Mutating a nanobody against an SCP2 domain protein

The target is an SCP2 domain-containing protein from an Acidimicrobiia bacterium, and the sequence used here may be one domain of it. The site is formed mainly by helices, with contributions from strands and a loop, and mixes nonpolar side chains with polar and charged ones.

Target sequence: MVRFLSPEWVAAATDALQSAGVTTDGGPPLVIQQVVEHPDGIRSTYRIRLDADGAEALGGFSGDATVVYRQSYEVASGIAGGELDAHVEFLMGRVVVSGDTKALVGHRAALERLSTALTGLREITDF

Starting binder, a 121-residue nanobody: EVQLVESGGGLVQPGGSLRLSCAASGRDIDLYNFGWFRQAPGKGRELVASIFSNGVTKYYPDSVEGRFTISRDNAKRMVYLQMNSLRAEDTAVYYCAAWLGVDLFIGNAYWGQGTQVTVSS

Structure prediction before any mutation:
């Protein structure tokens, strides 16, 4: 078991993305930044980068993100654990997105594979 | 930006049918996924149907599977929810929603004002 959002979890995310063979399928590179705000005011940040060669998860914040997602730890852990529906949380404003959100349309297949791989981490994640 | 206006709500007896409509306006409507959500008094808002931008991929939770059908007509900029075999527990305010993206990676979401559906004897 690895702690959600830990460096070990981020490494496990990279392994899952690489095992699934996630790429942009010829589309432009995509950088998805995640910002998770903990109850104590501390922020966990990581980002997913993908291009024609593959995908990886990296700790920290980058200024080159295509889109940035912001949410509380409770919302992030609930979505990752399957207790909360990402559609509902986003539409209710509990997940906030900024940046070039139209780029998401051009990457539909890659985003589906990313989502499947990240959902698979649930079984090894301690929330 | 996208604007959504729901219509077609009303009072209906158990076992009856009702068709909700959602008129969408704005840019790039054909790129959006659409869904219907409902909220009963004192409860959270829940998804009851969605249809992807490809017009073919649809999702229904078990509570409405086989009874509700979502469809879209991009030429008319309309989204519909056909509700059959209505039950008292379907009583709620129904909201049309539009969003970009897929699964865990959603963006540019909009809501309508809602339309009341009441199922009662």
């Amino acid at each position: 078991m690895v702690r959600f959002l830990s460096p070990e979890w981020v490494a496990a995310a990279t392994d899952a993305l690489q095992s699934a063979g996630v790429t942009t399928d010829g589309g432009p590179p995509l950088v998805i930044q995640q910002v998770v705000e903990h109850p104590d005011g501390i922020r966990s940040t990581y980002r997913i980068r993908l291009d024609a060669d593959g995908a990886e998860a990296l700790g920290g914040f980058s200024g080159d993100a295509t889109v940035v997602y912001r949410q509380s730890y409770e919302v992030a852990s609930g979505i990752a654990g399957g207790e909360l529906d990402a559609h509902v949380e986003f539409l209710m404003g509990r997940v906030v997105v900024s940046g070039d959100t139209k780029a998401l349309v051009g990457h539909r297949a890659a985003l589906e594979r990313l989502s499947t791989a990240l959902t698979g981490l649930r079984e090894i994640t301690d929330f | 930006e996208v604007q959504l206006v729901e219509s077609g709500g009303g009072l209906v007896q158990p076992g009856g049918s009702l068709r909700l409509s959602c008129a969408a306006s704005g840019r790039d409507i054909d790129l959006y996924n659409f869904g219907w959500f409902r909220q009963a008094p004192g409860k959270g808002r829940e998804l009851v149907a969605s249809i992807f931008s490809n017009g073919v991929t649809k999702y229904y939770p078990d509570s409405v599977e086989g009874r509700f059908t979502i469809s879209r007509d991009n030429a008319k900029r309309m989204v519909y929810l056909q509700m059959n075999s209505l039950r008292a527990e379907d009583t709620a305010v129904y909201y049309c929603a539009a969003w970009l993206g897929v699964d865990l990676f959603i963006g540019n979401a909009y809501w309508g004002q809602g339309t009341q559906v009441t199922v009662s004897s």

Numbering runs sequentially along each chain and follows no antibody scheme. Every effect below rests on a computed score for a modelled interface, so neither structures nor outcomes are measured. Each mutant is built on the running best and compared with it, beginning with the starting nanobody. Mutations are always in the binder.

What does V102→L do? This valine, in the binder's CDR3 loop, rests against target R108, L111 and E112.

Prediction: The mutant ranks far lower, and no reliable binding pose emerges. Leucine is also nonpolar, but its extra length may not suit the loop as it currently sits.

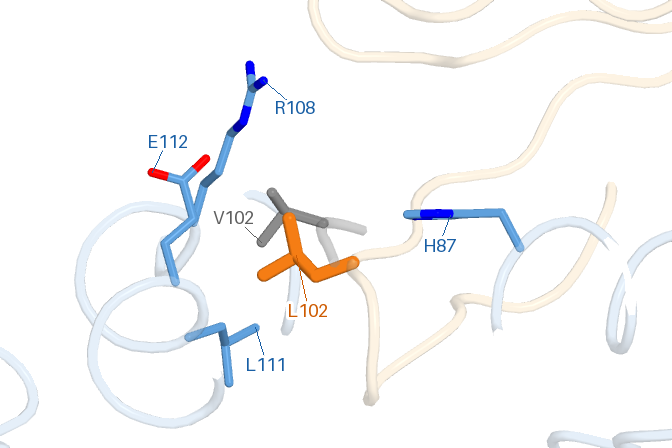
V102→L near target R108, L111 and E112, with the old side chain gray, the new one orange and target residues blue. Here and below, any dashes link polar atoms that lie close in one sampled model; the description keeps to bonds found in a majority of the models.

How does I106→M with N108→Y fare? In CDR3, I106 lies against target H87 and F90 and hydrogen-bonds through its backbone to Y69. Binder N108 hydrogen-bonds to target T101.

Prediction: Affinity decreases. Methionine keeps the isoleucine's contacts, but tyrosine gives up the hydrogen bond and only grazes target F90 and T101. Elsewhere, binder D28 loses its salt bridge to target K102. The tyrosine may fit poorly, though neither mutation is tested alone.

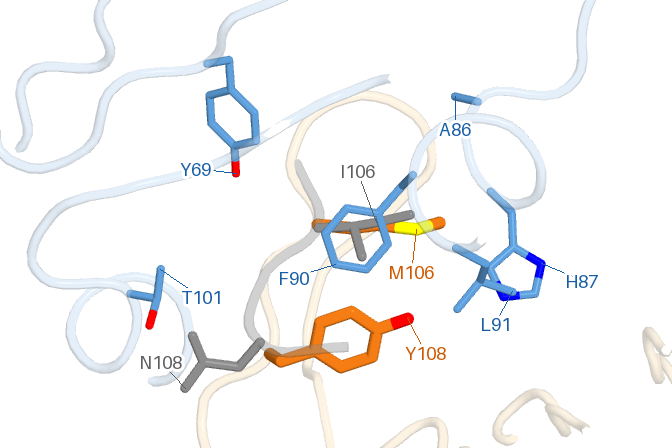
I106→M and N108→Y with target Y69, H87, F90 and T101.

What about V102→W with G107→N? The valine touches target R108, L111 and E112, while G107, also in CDR3, just brushes target F90, V97, T101 and L104.

Prediction: The pair is severely damaging, leaving no dependable pose. Both mutations add bulk close to the target, so either could crowd the loop.

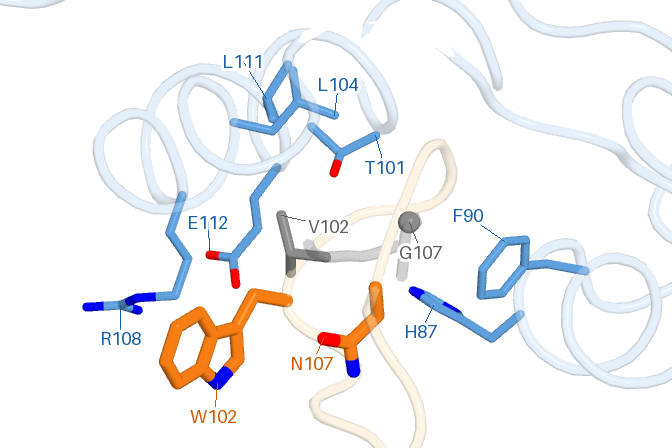
V102→W and G107→N with target F90, T101, L104, R108 and L111.

What follows from I106→E? It puts a negative charge where isoleucine meets target H87 and F90, beside the backbone bond to Y69.

Prediction: The effect is strongly negative, and the model cannot place the binder with confidence. Shielding a carboxylate from water against an aromatic surface is probably too costly.

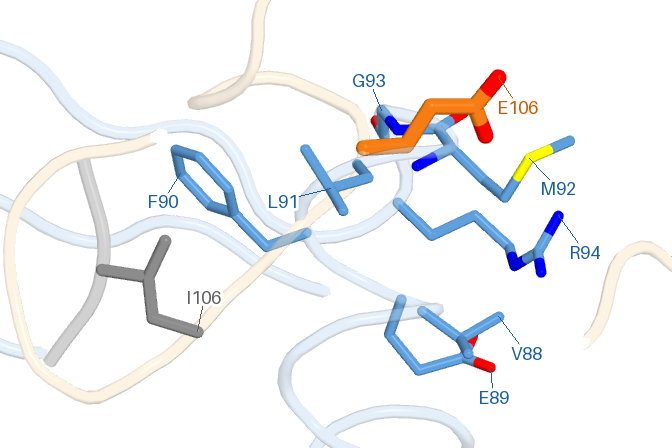
I106→E, overlaid on the earlier design's pose, with target F90, L91 and M92.

And G107→E? The glycine makes only glancing contact with target F90, V97, T101 and L104.

Prediction: This mutant is far inferior by the score and has no trustworthy pose. Light contact need not mean free space, and this tight, largely nonpolar spot likely cannot house a long, charged side chain.

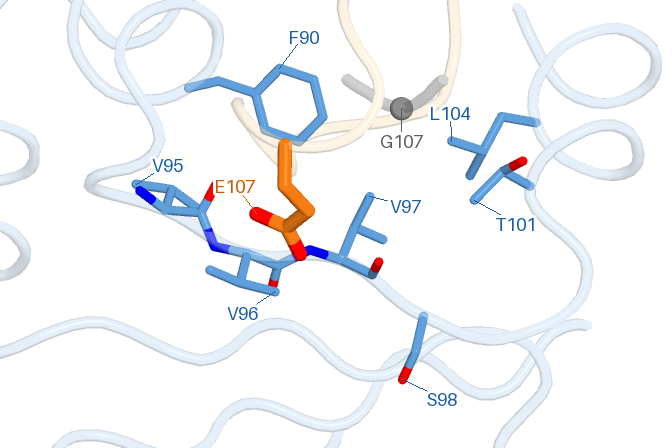
G107→E, overlaid on the earlier design's pose, with target F90, V97, T101 and L104.

How does I106→P compare? Again the isoleucine's partners are target H87 and F90, with Y69 bonded to its backbone.

Prediction: Affinity increases, and the mutant becomes the running best. Proline keeps those contacts and adds target A86, while binder L104 reaches target L118. Its compact nonpolar ring may both fit the surface and hold the loop in a useful shape. The salt bridge from binder D28 disappears here too, so it seems dispensable.

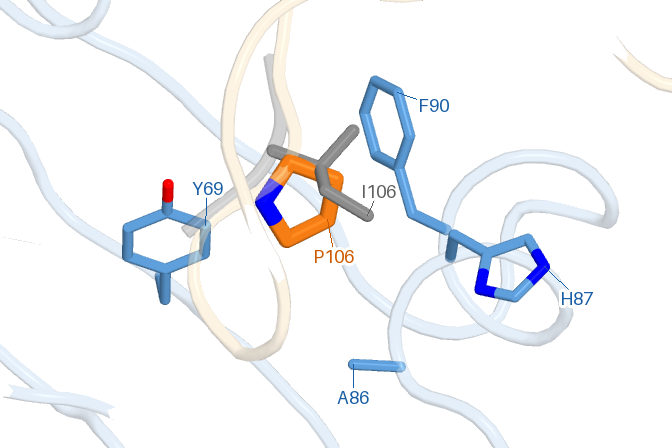
I106→P with target Y69, A86, H87 and F90.

What happens with V102→L and D103→G together? The valine sits against target R108, L111 and E112, and the neighbouring aspartate touches target S115.

Prediction: The mutant ranks higher, and both mutations are carried forward. The leucine lies against target L104 and R108. Binder residues 100, 102 and 103 gain backbone hydrogen bonds to target H87, and binder F105 extends to target I48 and L118. Glycine's flexibility may let the loop resettle around a leucine that was damaging alone, although P106 is now present too and could share the credit.

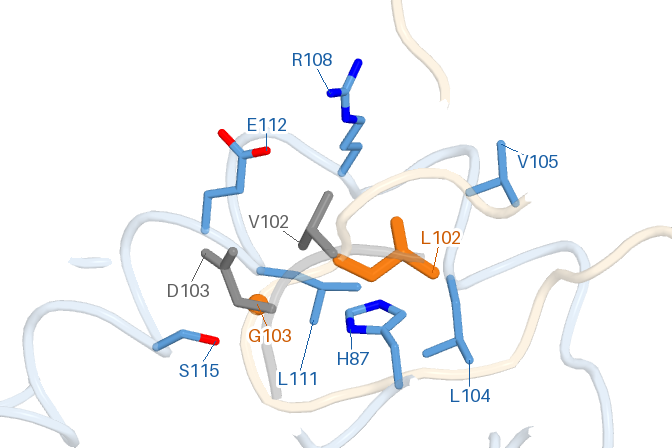
V102→L and D103→G with target H87, L104, R108 and S115.

Does V56→G matter? This CDR2 valine has no lasting contact with the target.

Prediction: The effect is negative. Glycine makes no contact either, while binder L100 loses its backbone bond to target H87. Local contacts do not explain this, but a looser CDR2 might disturb CDR3 indirectly.

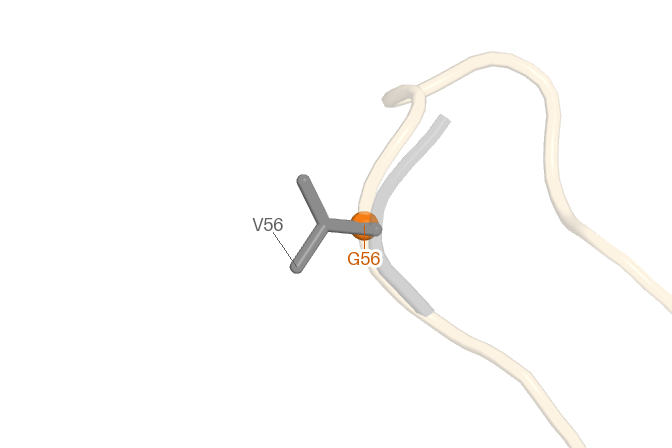
V56→G, with the old binder overlaid on the new pose and no target residue close enough to draw.

What do F52→S and G101→R bring? F52 in CDR2 only skims target D85, and G101 in CDR3 forms a backbone hydrogen bond to target R108.

Prediction: The pair is advantageous and gives the new running best. Arginine keeps the backbone bond, lies along target H87 and forms a salt bridge with target D85. Serine makes no steady contact. Charge pairing is the likeliest reason, though removing the phenylalanine may also help by making room.

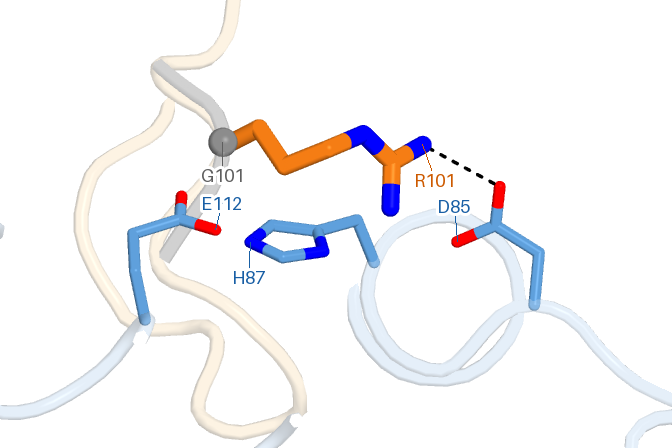
G101→R with target D85, H87 and E112.

How do L102→F and F105→P perform? Binder L102 touches target L104, V105 and R108, with a backbone bond to H87. Binder F105, in CDR3, nestles among target I32, Y69, L111, L114 and L118, with a backbone bond to Y69.

Prediction: Affinity decreases sharply. The pose shifts, leaving F102 against target E112 and P105 against target A86, H87 and F90. Proline no longer occupies the nonpolar pocket that F105 filled, a plausible cause, but the leucine's contacts are lost as well.

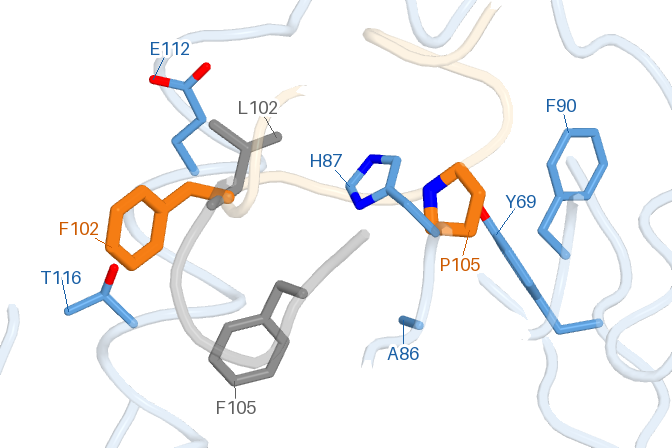
F105→P and L102→F, with the old binder overlaid on the new pose, near target Y69, H87, F90 and E112.

What about G103→L with F105→D? The glycine's backbone now hydrogen-bonds to target E112, and the phenylalanine fills the pocket lined by target I32, Y69, L111, L114 and L118.

Prediction: The mutant ranks far lower, with no convincing pose. Aspartate is a poor chemical match for a greasy pocket, and leucine may deny the loop a bend that glycine allows.

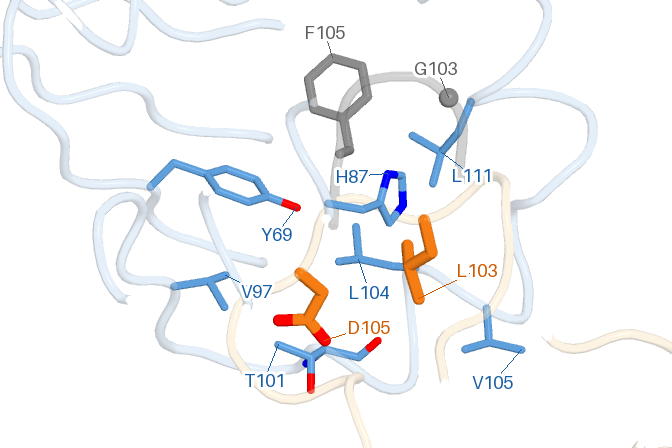
F105→D and G103→L, overlaid on the earlier design's pose, with target Y69, H87, L104 and L111.

What is the effect of N108→I? In the running best, this asparagine leans on target V105.

Prediction: The mutation is tolerated, ranking about level, and is not kept. Isoleucine touches target T101 and V105, while binder L100 replaces binder L102 against V105. The position seems to accept either a polar or a nonpolar side chain of moderate size.

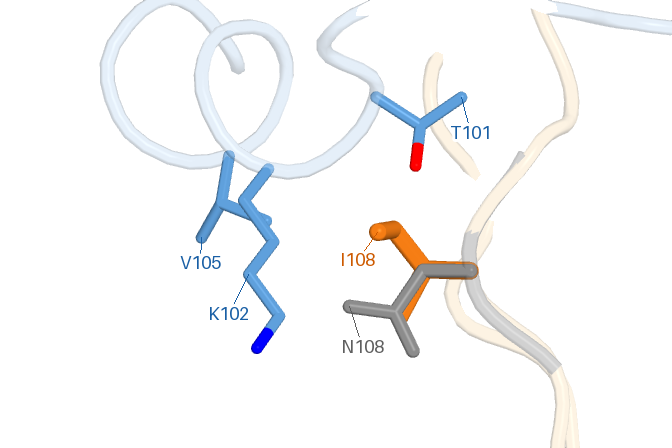
N108→I with target T101, K102 and V105.

How does G103→L with L104→F fare? The glycine bonds to target E112, and binder L104, in CDR3, meets target S115 through both packing and a backbone hydrogen bond.

Prediction: The effect is strongly negative. Phenylalanine keeps the S115 contacts and adds target I79, A80, L118 and T119. However, position 103 loses its bond to target E112, binder R101 loses its bond to target R108, and binder L102 leaves target L104 and V105. The added packing apparently cannot offset a disturbed loop.

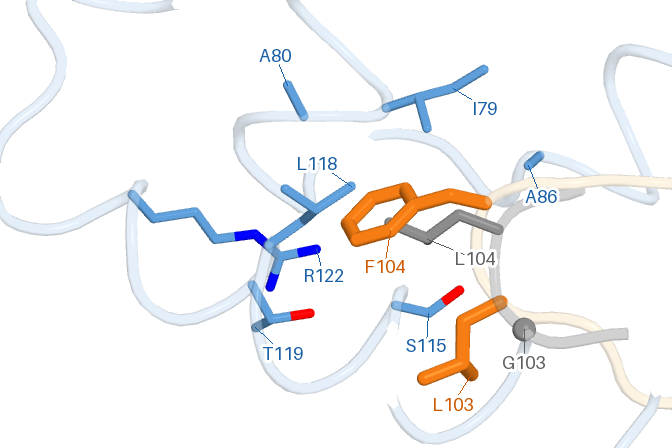
L104→F and G103→L with target I79, A80, S115, L118 and T119.

What do R101→D and G107→L do? The arginine pairs with target D85, lies on H87 and bonds through its backbone to R108. The glycine lightly touches target F90, V97, T101 and L104.

Prediction: The mutant is inferior by the score. Aspartate loses the salt bridge and backbone bond, and scarcely reaches target H87. The new leucine meets target L104, V105 and L111, while binder L102 loses hold of the first two. Charge reversal near target D85 and competition between the leucines could both contribute.

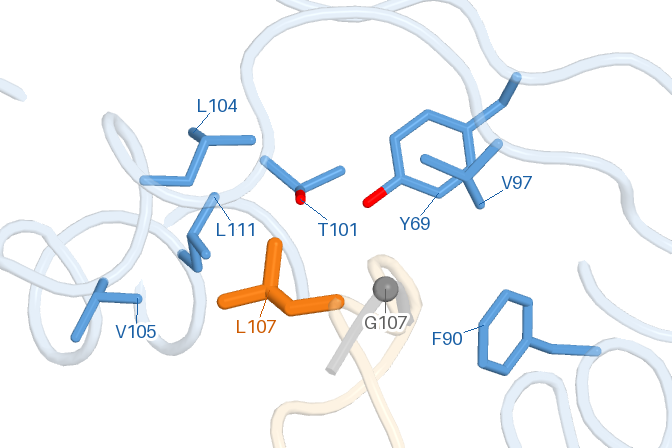
G107→L with target F90, L104, V105 and L111.

What comes of G103→L with F105→I? Glycine again supplies the bond to target E112, and phenylalanine occupies the pocket around target I32, Y69 and L114.

Prediction: Affinity decreases steeply, and no pose is reliable. Isoleucine is nonpolar but may be too short for the pocket. G103→L also accompanies other large drops, so it could be responsible instead.

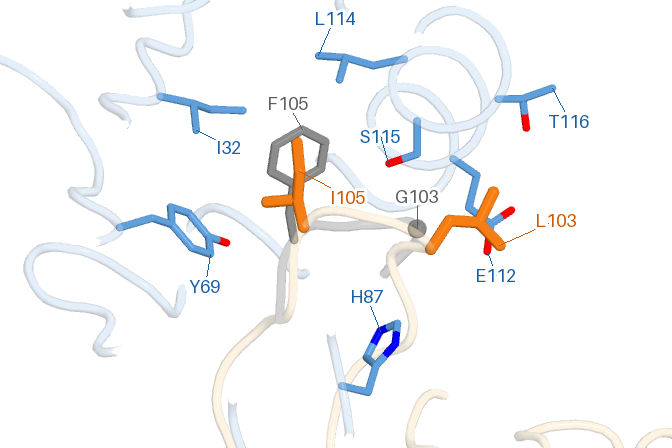
F105→I and G103→L with target I32, Y69, E112 and L114.

How does G107→S compare? The glycine sits just within reach of target F90, V97, T101 and L104.

Prediction: The ranking is essentially unchanged, and the running best stays. Serine rests against target T101 and L104, while binder N108 loses contact with target V105. A small, uncharged side chain appears to fit, without clear benefit.

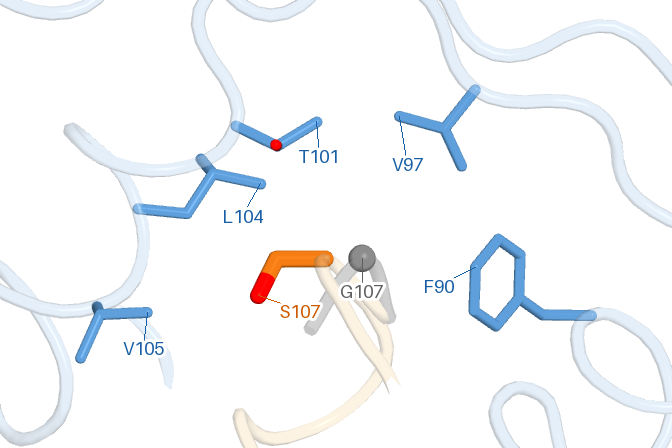
G107→S with target F90, V97, T101 and L104.

The best design overall carries F52→S, G101→R, V102→L, D103→G and I106→P. It ranks far above the start, and its predicted interface is confident.

Final sequence: EVQLVESGGGLVQPGGSLRLSCAASGRDIDLYNFGWFRQAPGKGRELVASISSNGVTKYYPDSVEGRFTISRDNAKRMVYLQMNSLRAEDTAVYYCAAWLRLGLFPGNAYWGQGTQVTVSS

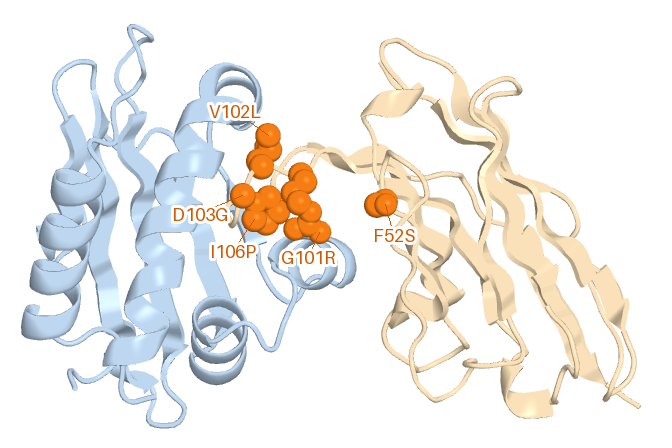
The final complex, with the target pale blue, the binder pale orange and side chains that differ from the start as orange spheres.

For this target, the predictions favor an interface carried by CDR3. Its main features are a large nonpolar ring at binder 105 in the pocket of target I32, Y69, L111, L114 and L118, proline at 106 against target A86, H87 and F90, and arginine at 101 opposite target D85. Leucine at 102 is favored in the company of G103 and P106. The loop's backbone bonds to target Y69, H87, R108, E112 and S115, while binder F37, L47, W99, A109 and W111 cover the nonpolar patch of target V88, L91 and M92.

The predictions also favor glycine or serine at binder 107, accept asparagine or isoleucine at 108, and prefer valine to glycine at 56. They argue against acidic side chains at 106 and 107. On the weaker evidence of paired mutations, they also discourage aspartate at 101, aromatic bulk at 102, leucine at 103 and replacing F105.